The starting design was a 77-residue minibinder that laid two helices against a Roadblock/LAMTOR2 domain-containing protein from an unclassified Chloroflexota bacterium.

Target: MRRVFDELVKTEGVIGGLLVGRDGLVIQTMMIEGDDAEILGALAANMFDTITKTTQRLGIGPLKDTIIEAQNGSLLMCNAAEQVMIAICQQPVRLGEVRLAMLKAARLVEKEFQS

Starting binder: MKIESRGRRDEDKDEEKEELEIDLRAFKKNKSIVKKLIERMEKSGSEGNSILFRVLKIMKASLERIIFILEEIIKAI

The two are predicted to dock like this:
């Protein structure tokens, strides 16, 4: 399996990563293991699905990526082929760098499905 | 065509509001699940240095922001 999280693991502030199917099936994780990954994967997939529906109902169009800055940290989500990639961050963090690292990781996932 | 009508009738606004309220309820349900998980971990003393606990706290805060913004959007409709 290609290590899609290599860039994310180097990015300051990232405390966890998930690659999940739209059904919540966990494909790969970073710093999150076992049953924890399954719990978080299901929750994240549900969040992404609902956000996608909401953005379409609001007329913004298909969801590309999501950045949520909250009091305790940040949640970033994007499409990676037919999957969802999630990064969880805490300060100090440069969200632009995380977004770029996620784009690189998503490209690697896309290549995996082509080959 | 019908979807992109320039003027919106009151019925179209009502339907949009109802659909967004479905989404709002889904976010609130997700938040409730996250909140219950956090509470169980606090009661059992398993919150320690758990990455799960920290990520759940961030997910809860994220859902709170989404819910707040969506409620404001629905009010504006």
């Amino acid at each position: 399996m290609r290590r899609v999280f290599d860039e994310l693991v180097k990015t300051e502030g990232v405390i966890g990563g998930l690659l999940v199917g739209r059904d919540g099936l966990v494909i790969q994780t970073m710093m999150i293991e076992g049953d924890d990954a399954e719990i978080l994967g299901a929750l994240a997939a549900n969040m992404f699905d609902t956000i996608t529906k909401t953005t379409q109902r609001l007329g913004i169009g298909p969801l590309k990526d999501t950045i949520i800055e909250a009091q305790n940290g940040s949640l970033l989500m994007c499409n990676a082929a037919e999957q969802v990639m999630i990064a969880i961050c805490q300060q100090p963090v440069r969200l632009g760098e995380v977004r770029l690292a996620m784009l690189k990781a998503a490209r690697l996932v896309e290549k995996e499905f082509q080959s | 065509m019908k979807i992109e009508s320039r003027g919106r009738r009151d019925e179209d606004k009502d339907e949009e509001k109802e659909e967004l309220e479905i989404d709002l309820r889904a976010f609130k349900k997700n938040k409730s699940i996250v909140k219950k998980l956090i509470e169980r971990m606090e009661k059992s003393g398993s919150e320690g240095n758990s990455i799960l606990f920290r990520v759940l706290k961030i997910m809860k805060a994220s859902l709170e922001r989404i819910i707040f913004i969506l409620e404001e959007i629905i009010k504006a409709i």

The binder's first helix ran along the target helix carrying L43, T50, T54 and R57, with binder D23 hydrogen-bonding to T54 and forming a salt bridge with R57. The second lay between the target's helical surface and strand residues such as I68 and I88. All structures and effects described here were computed by prediction, not measured. Each candidate added mutations to the template, the best binder so far.

The first candidate was E19W+I58Y+I73V. Binder E19 had formed a salt bridge with target R57, I58 had rested on target G73, S74, I88 and Q90, and I73 on target L58. According to the prediction, the mutations made the binder worse at holding the target. W19 still touched R57 but without charge pairing, Y58 lay against target A70, G73 and S74, and V73 only grazed L58. Any of these could have contributed.

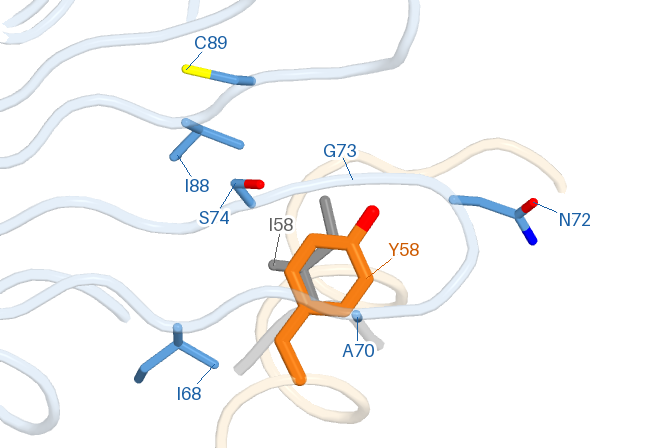
I58Y beside target I68, A70, G73, S74 and I88, with the old side chain gray, the new one orange and target residues blue. The close-ups each come from a single predicted structure, whose polar contacts are dashed; the text goes by what most predictions agree on, which may be fewer bonds.

A61S added a hydroxyl to a second-helix alanine that had just brushed target A70 and N72. The computed binding call was essentially unchanged, and the template stayed. S61 found no steady partner, suggesting that this edge position contributed little with either small residue.

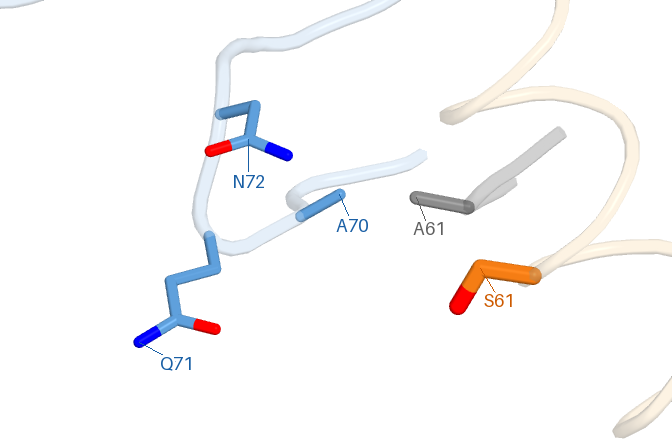
A61S near target A70, Q71 and N72.

M59L replaced a second-helix methionine nestled against target L40, L43 and A44. This variant's predicted binding was weaker than the template's. L59 kept L43 and reached target M47 and L75, but left L40 and A44. Methionine's unbranched, flexible chain probably fitted this hydrophobic patch better.

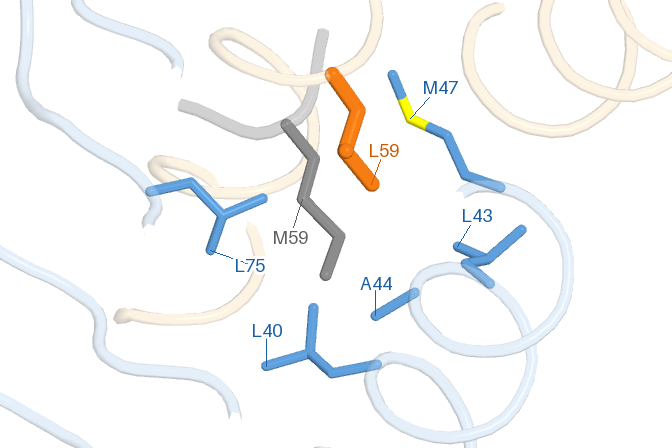
M59L among target L40, L43, A44, M47 and L75.

In F27L+N30K+L63I, the old F27 had covered target T50 and I51, N30 had lightly touched target L43, N46 and M47, and L63 had met M47. Modelled binding went down sharply. L27 lay on M47 and T50, K30 on L43, and I63 on L43 and M47. Binder D23 lost its hydrogen bond to target T54, and binder L20 left target L58. The first helix seemed to have loosened, though no single mutation could be blamed.

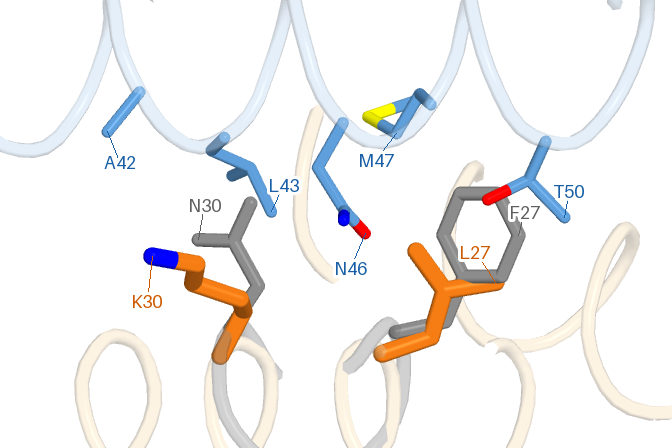
F27L and N30K near target L43, N46, M47 and T50, with the old binder laid onto the new pose.

Next came L20I+F27Y+R54G. Binder L20 had leaned on target L58, F27 on target T50 and I51, and R54 had skimmed target I15 and Q90. The predicted call for binding was down by a wide margin. Y27 kept the ring's packing and hydrogen-bonded to target T54 and the backbone of T50 and I51, but I20 hardly reached L58 and G54 had no steady contact. Poorer packing, the cost of burying a hydroxyl, or a helix destabilized by glycine may have outweighed the new bonds.

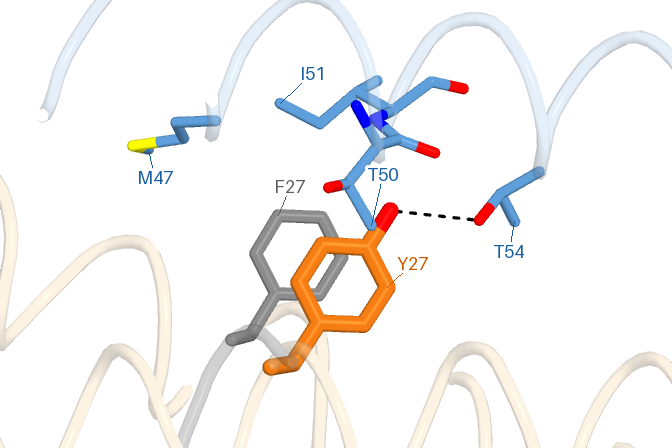
F27Y against target M47, T50, I51 and T54.

L20I+M59K+I66K altered three hydrophobic contacts: binder L20 with target L58, M59 with target L40, L43 and A44, and I66 with target I51 and I68. Given these mutations, the model expected greatly diminished binding. It could not place the binder with confidence, so no new contacts could be read. Putting two charged lysines against nonpolar surface was a plausible cause, although L20I could have shared in it.

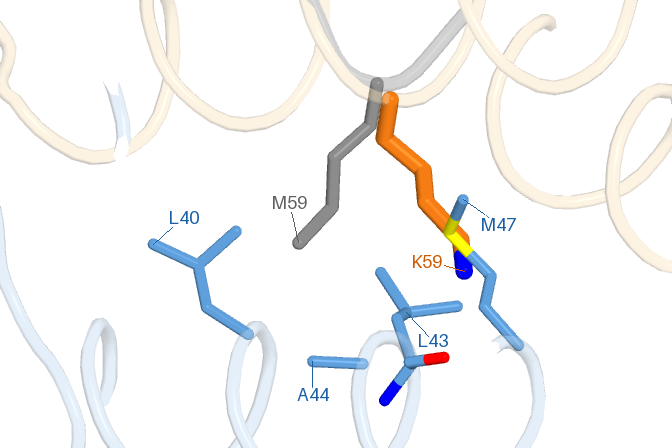
M59K facing target L40, L43, A44 and M47, with the variant laid onto the earlier design's pose.

R65M removed a second-helix arginine that had hydrogen-bonded to the backbone of target E69. The prediction was that this left the binder worse at holding the target. M65 made no lasting contact. Methionine's side chain cannot donate a hydrogen bond, which probably cost the helix a tether to the target.

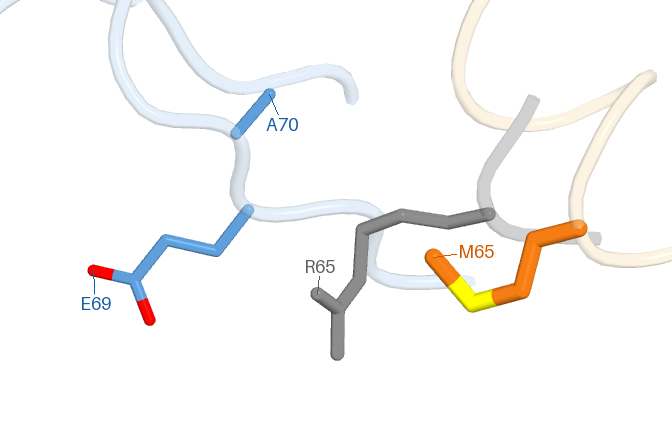
R65M beside target E69 and A70.

The next candidate was E19Q+L52H+L63M. Binder E19 had paired with target R57, L52 had sat on target D36 and L40, and L63 on target M47. The computed call was weakened binding. Q19 touched R57 without a salt bridge, H52 traded L40 for hydrogen bonds to D36 and the backbone of target E33, and M63 met both target L43 and M47. The binder's L20 contact with target L58 and D23 bond to target T54 also disappeared. The new polar contacts apparently did not repay the losses.

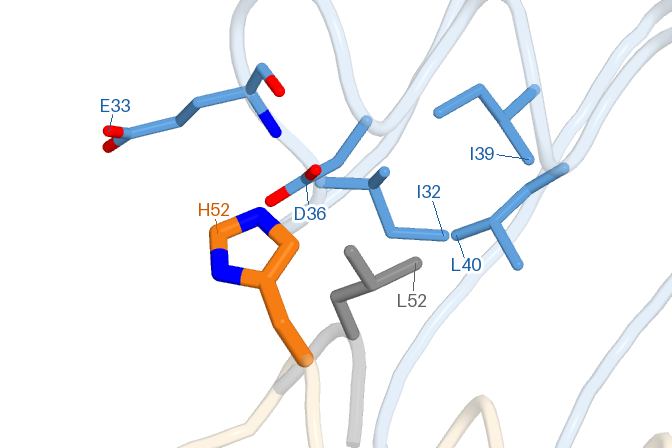
L52H near target I32, E33, D36, I39 and L40.

L20V shortened the first-helix leucine that had rested on target L58. Assessed against the template, this variant had weaker predicted binding. V20 only grazed target R57 and L58, as I20 had grazed L58 earlier. Leucine's reach seemed to matter, and side chains branched close to the backbone also tend to suit helices less well.

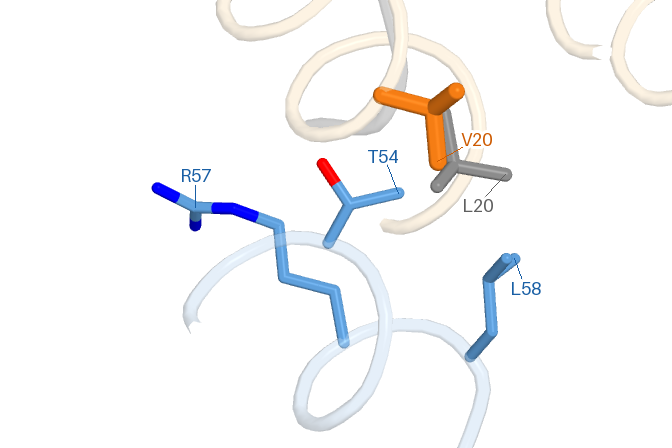
L20V near target T54, R57 and L58.

V55L enlarged a second-helix residue seated on target L40 and I88. Modelled binding stayed about where it was, as did the template. L55 additionally reached target I15 and I32, while binder M59 lost L40 and binder I58 lost target Q90. The extra bulk may simply have redistributed the packing.

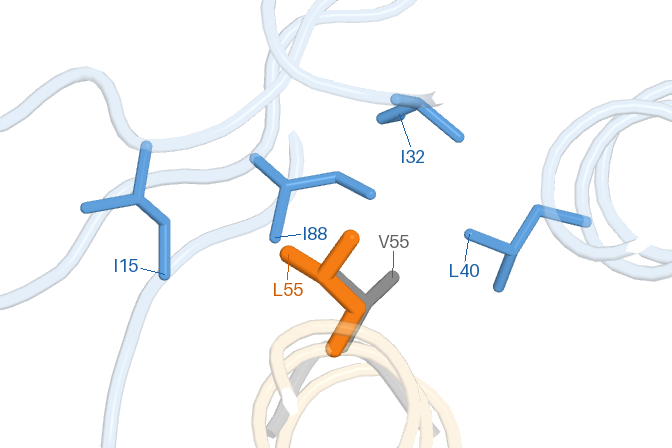
V55L among target I15, I32, L40 and I88.

In F27W+I33N+V55A, the old F27 had lain on target T50 and I51, I33 on target L43, and V55 on target L40 and I88. Here the predicted call was a steep drop in binding. W27 added target M47 and a hydrogen bond to target T54, while binder D23 stopped packing against T54. N33 scarcely touched L43, and A55 kept both partners. Crowding by the larger ring or the loss of nonpolar cover on L43 could have explained the result.

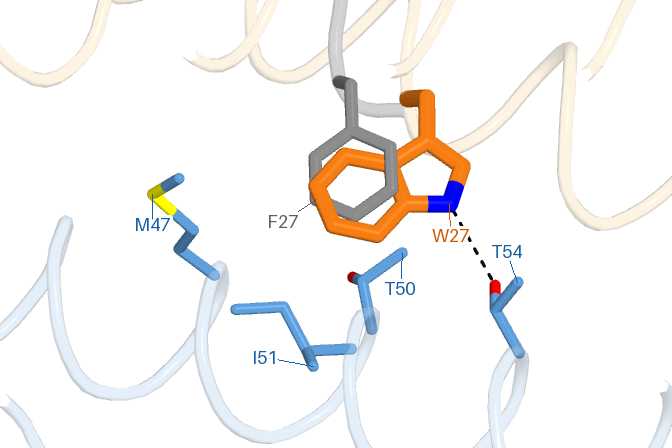
F27W against target M47, T50, I51 and T54.

S62G removed the side chain of a second-helix serine that had pressed against target I68. With this mutation, the model expected improved binding, and the candidate became the template. G62 itself barely met I68, but binder I58 now packed there, binder I51 reached target I32, and binder R54 hydrogen-bonded to the backbone of target N72. Removing a polar group from a nonpolar surface may have let the helix settle. That inference was tentative, since some similar shifts had appeared in candidates that did not improve.

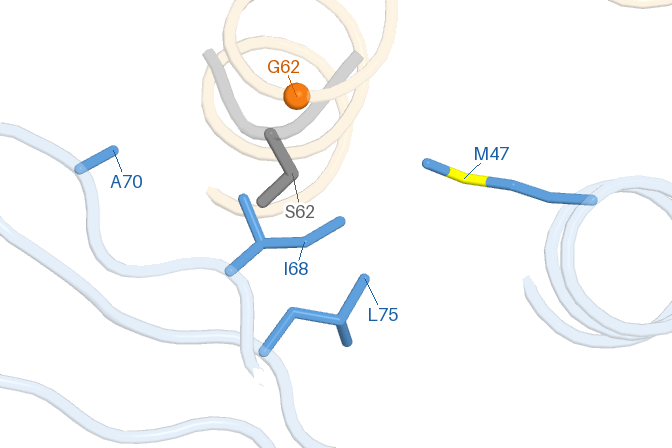
S62G near target M47, I68, A70 and L75.

A26N, made on the S62G template, changed a first-helix alanine that had lightly touched target T50. According to the prediction, the binder was no better or worse at holding the target, so the mutation was not kept. N26 hydrogen-bonded to T50, and binder D23 gained packing there. The new bond may only have replaced one with water.

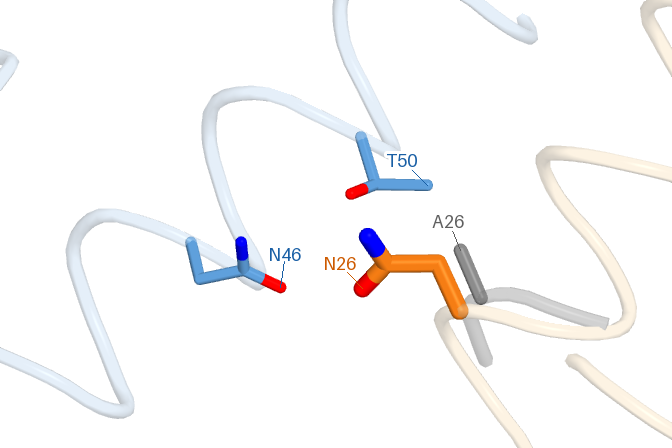
A26N beside target N46 and T50.

E16I+E19L+V55A followed. Binder E16 had brushed target R57, E19 had held it through packing, a salt bridge and a backbone hydrogen bond, and V55 had rested on target L40 and I88. The computed binding call was improved, making this the template. I16 still only brushed R57, L19 packed against it, and A55 retained both partners. Binder L20 also gained R57, D23 gained target T50, and N30 hydrogen-bonded to the backbone of target L43. Leucine may have suited the arginine's aliphatic stem while D23 paired with its charge, but the credit could not be divided. Evidently the E19 salt bridge was dispensable in this setting, and A55 could be accommodated.

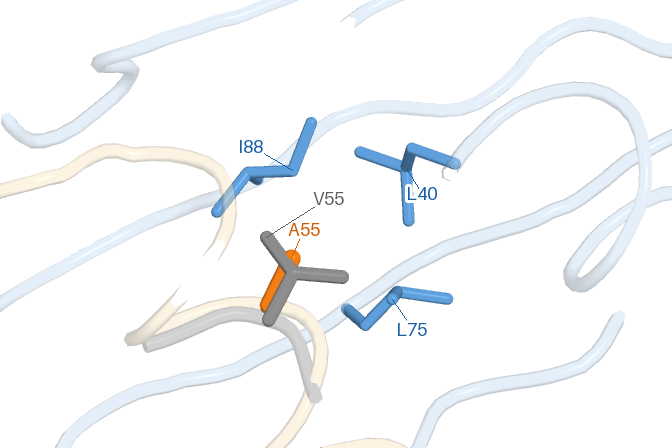
V55A near target L40, L75 and I88.

In N30L+R54L+K75A, the old N30 had hydrogen-bonded to target N46 and the backbone of target L43, R54 had bonded to target Q90, and K75 had no steady partner. This variant's predicted binding was on par with that of the template, which stayed. L30 packed against L43, N46 and target M47, L54 against target N72 and Q90, and A75 remained unengaged. Binder I33 and V34 lost L43, so gains and losses may have cancelled.

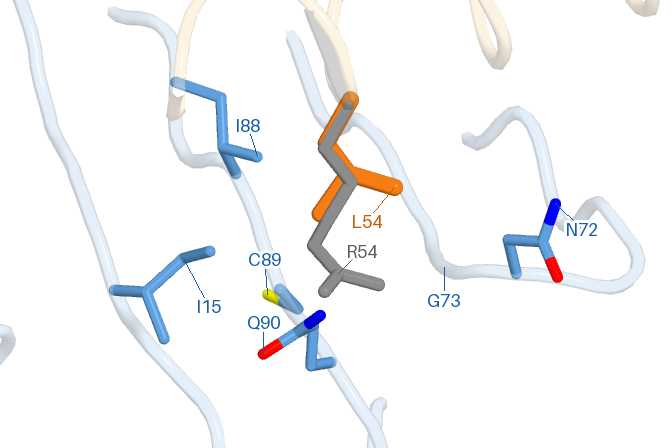
R54L near target I15, N72, G73, I88 and Q90.

R54L was then tried alone, again replacing the arginine bonded to target Q90. Modelled binding stayed put, and the mutation was not carried forward. L54 lay against target N72 and Q90, suggesting that packing could substitute for the hydrogen bond here.

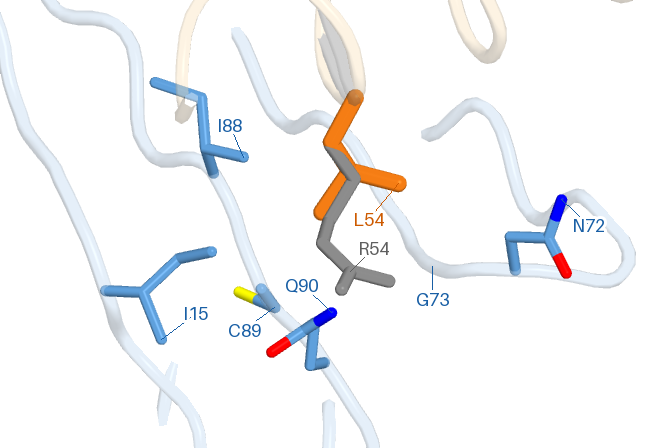
R54L as a single mutation, near target I15, N72, G73, I88 and Q90.

The best design overall carried E16I+E19L+V55A+S62G. It had a confidently modelled interface, and its predicted binding was far better than that of the start.

Final binder: MKIESRGRRDEDKDEIKELLEIDLRAFKKNKSIVKKLIERMEKSGSEGNSILFRALKIMKAGLERIIFILEEIIKAI

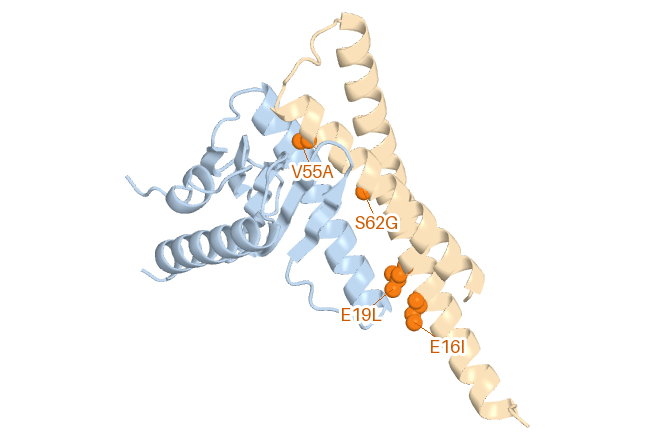
The whole final complex, with the target pale blue, the binder pale orange and side chains that differ from the start shown as orange spheres.

For this target, the predictions favored a closely fitted, mostly hydrophobic interface with a few polar anchors. On the binder's first helix, that meant L19 and L20 around target R57 and L58, D23 bonded to target T54 and R57, F27 over target T50 and I51, and I33 and V34 on target L43. On the second, it meant flexible M59 against target L43, A44 and M47, aliphatic side chains at binder positions 51, 52, 58, 63, 66 and 73, and glycine at 62 facing target I68. Arginine at 65 was preferred to methionine. Binder positions 26, 30, 54, 55 and 61 tolerated some variation.

The clearest substitutions to avoid were valine at binder position 20, leucine at 59 and methionine at 65. Replacing F27 or putting polar or charged residues at 33, 52, 59 or 66 also looked unfavorable, though these were tested only in combinations. Extra hydrogen bonds or bulk did not by themselves improve predicted binding.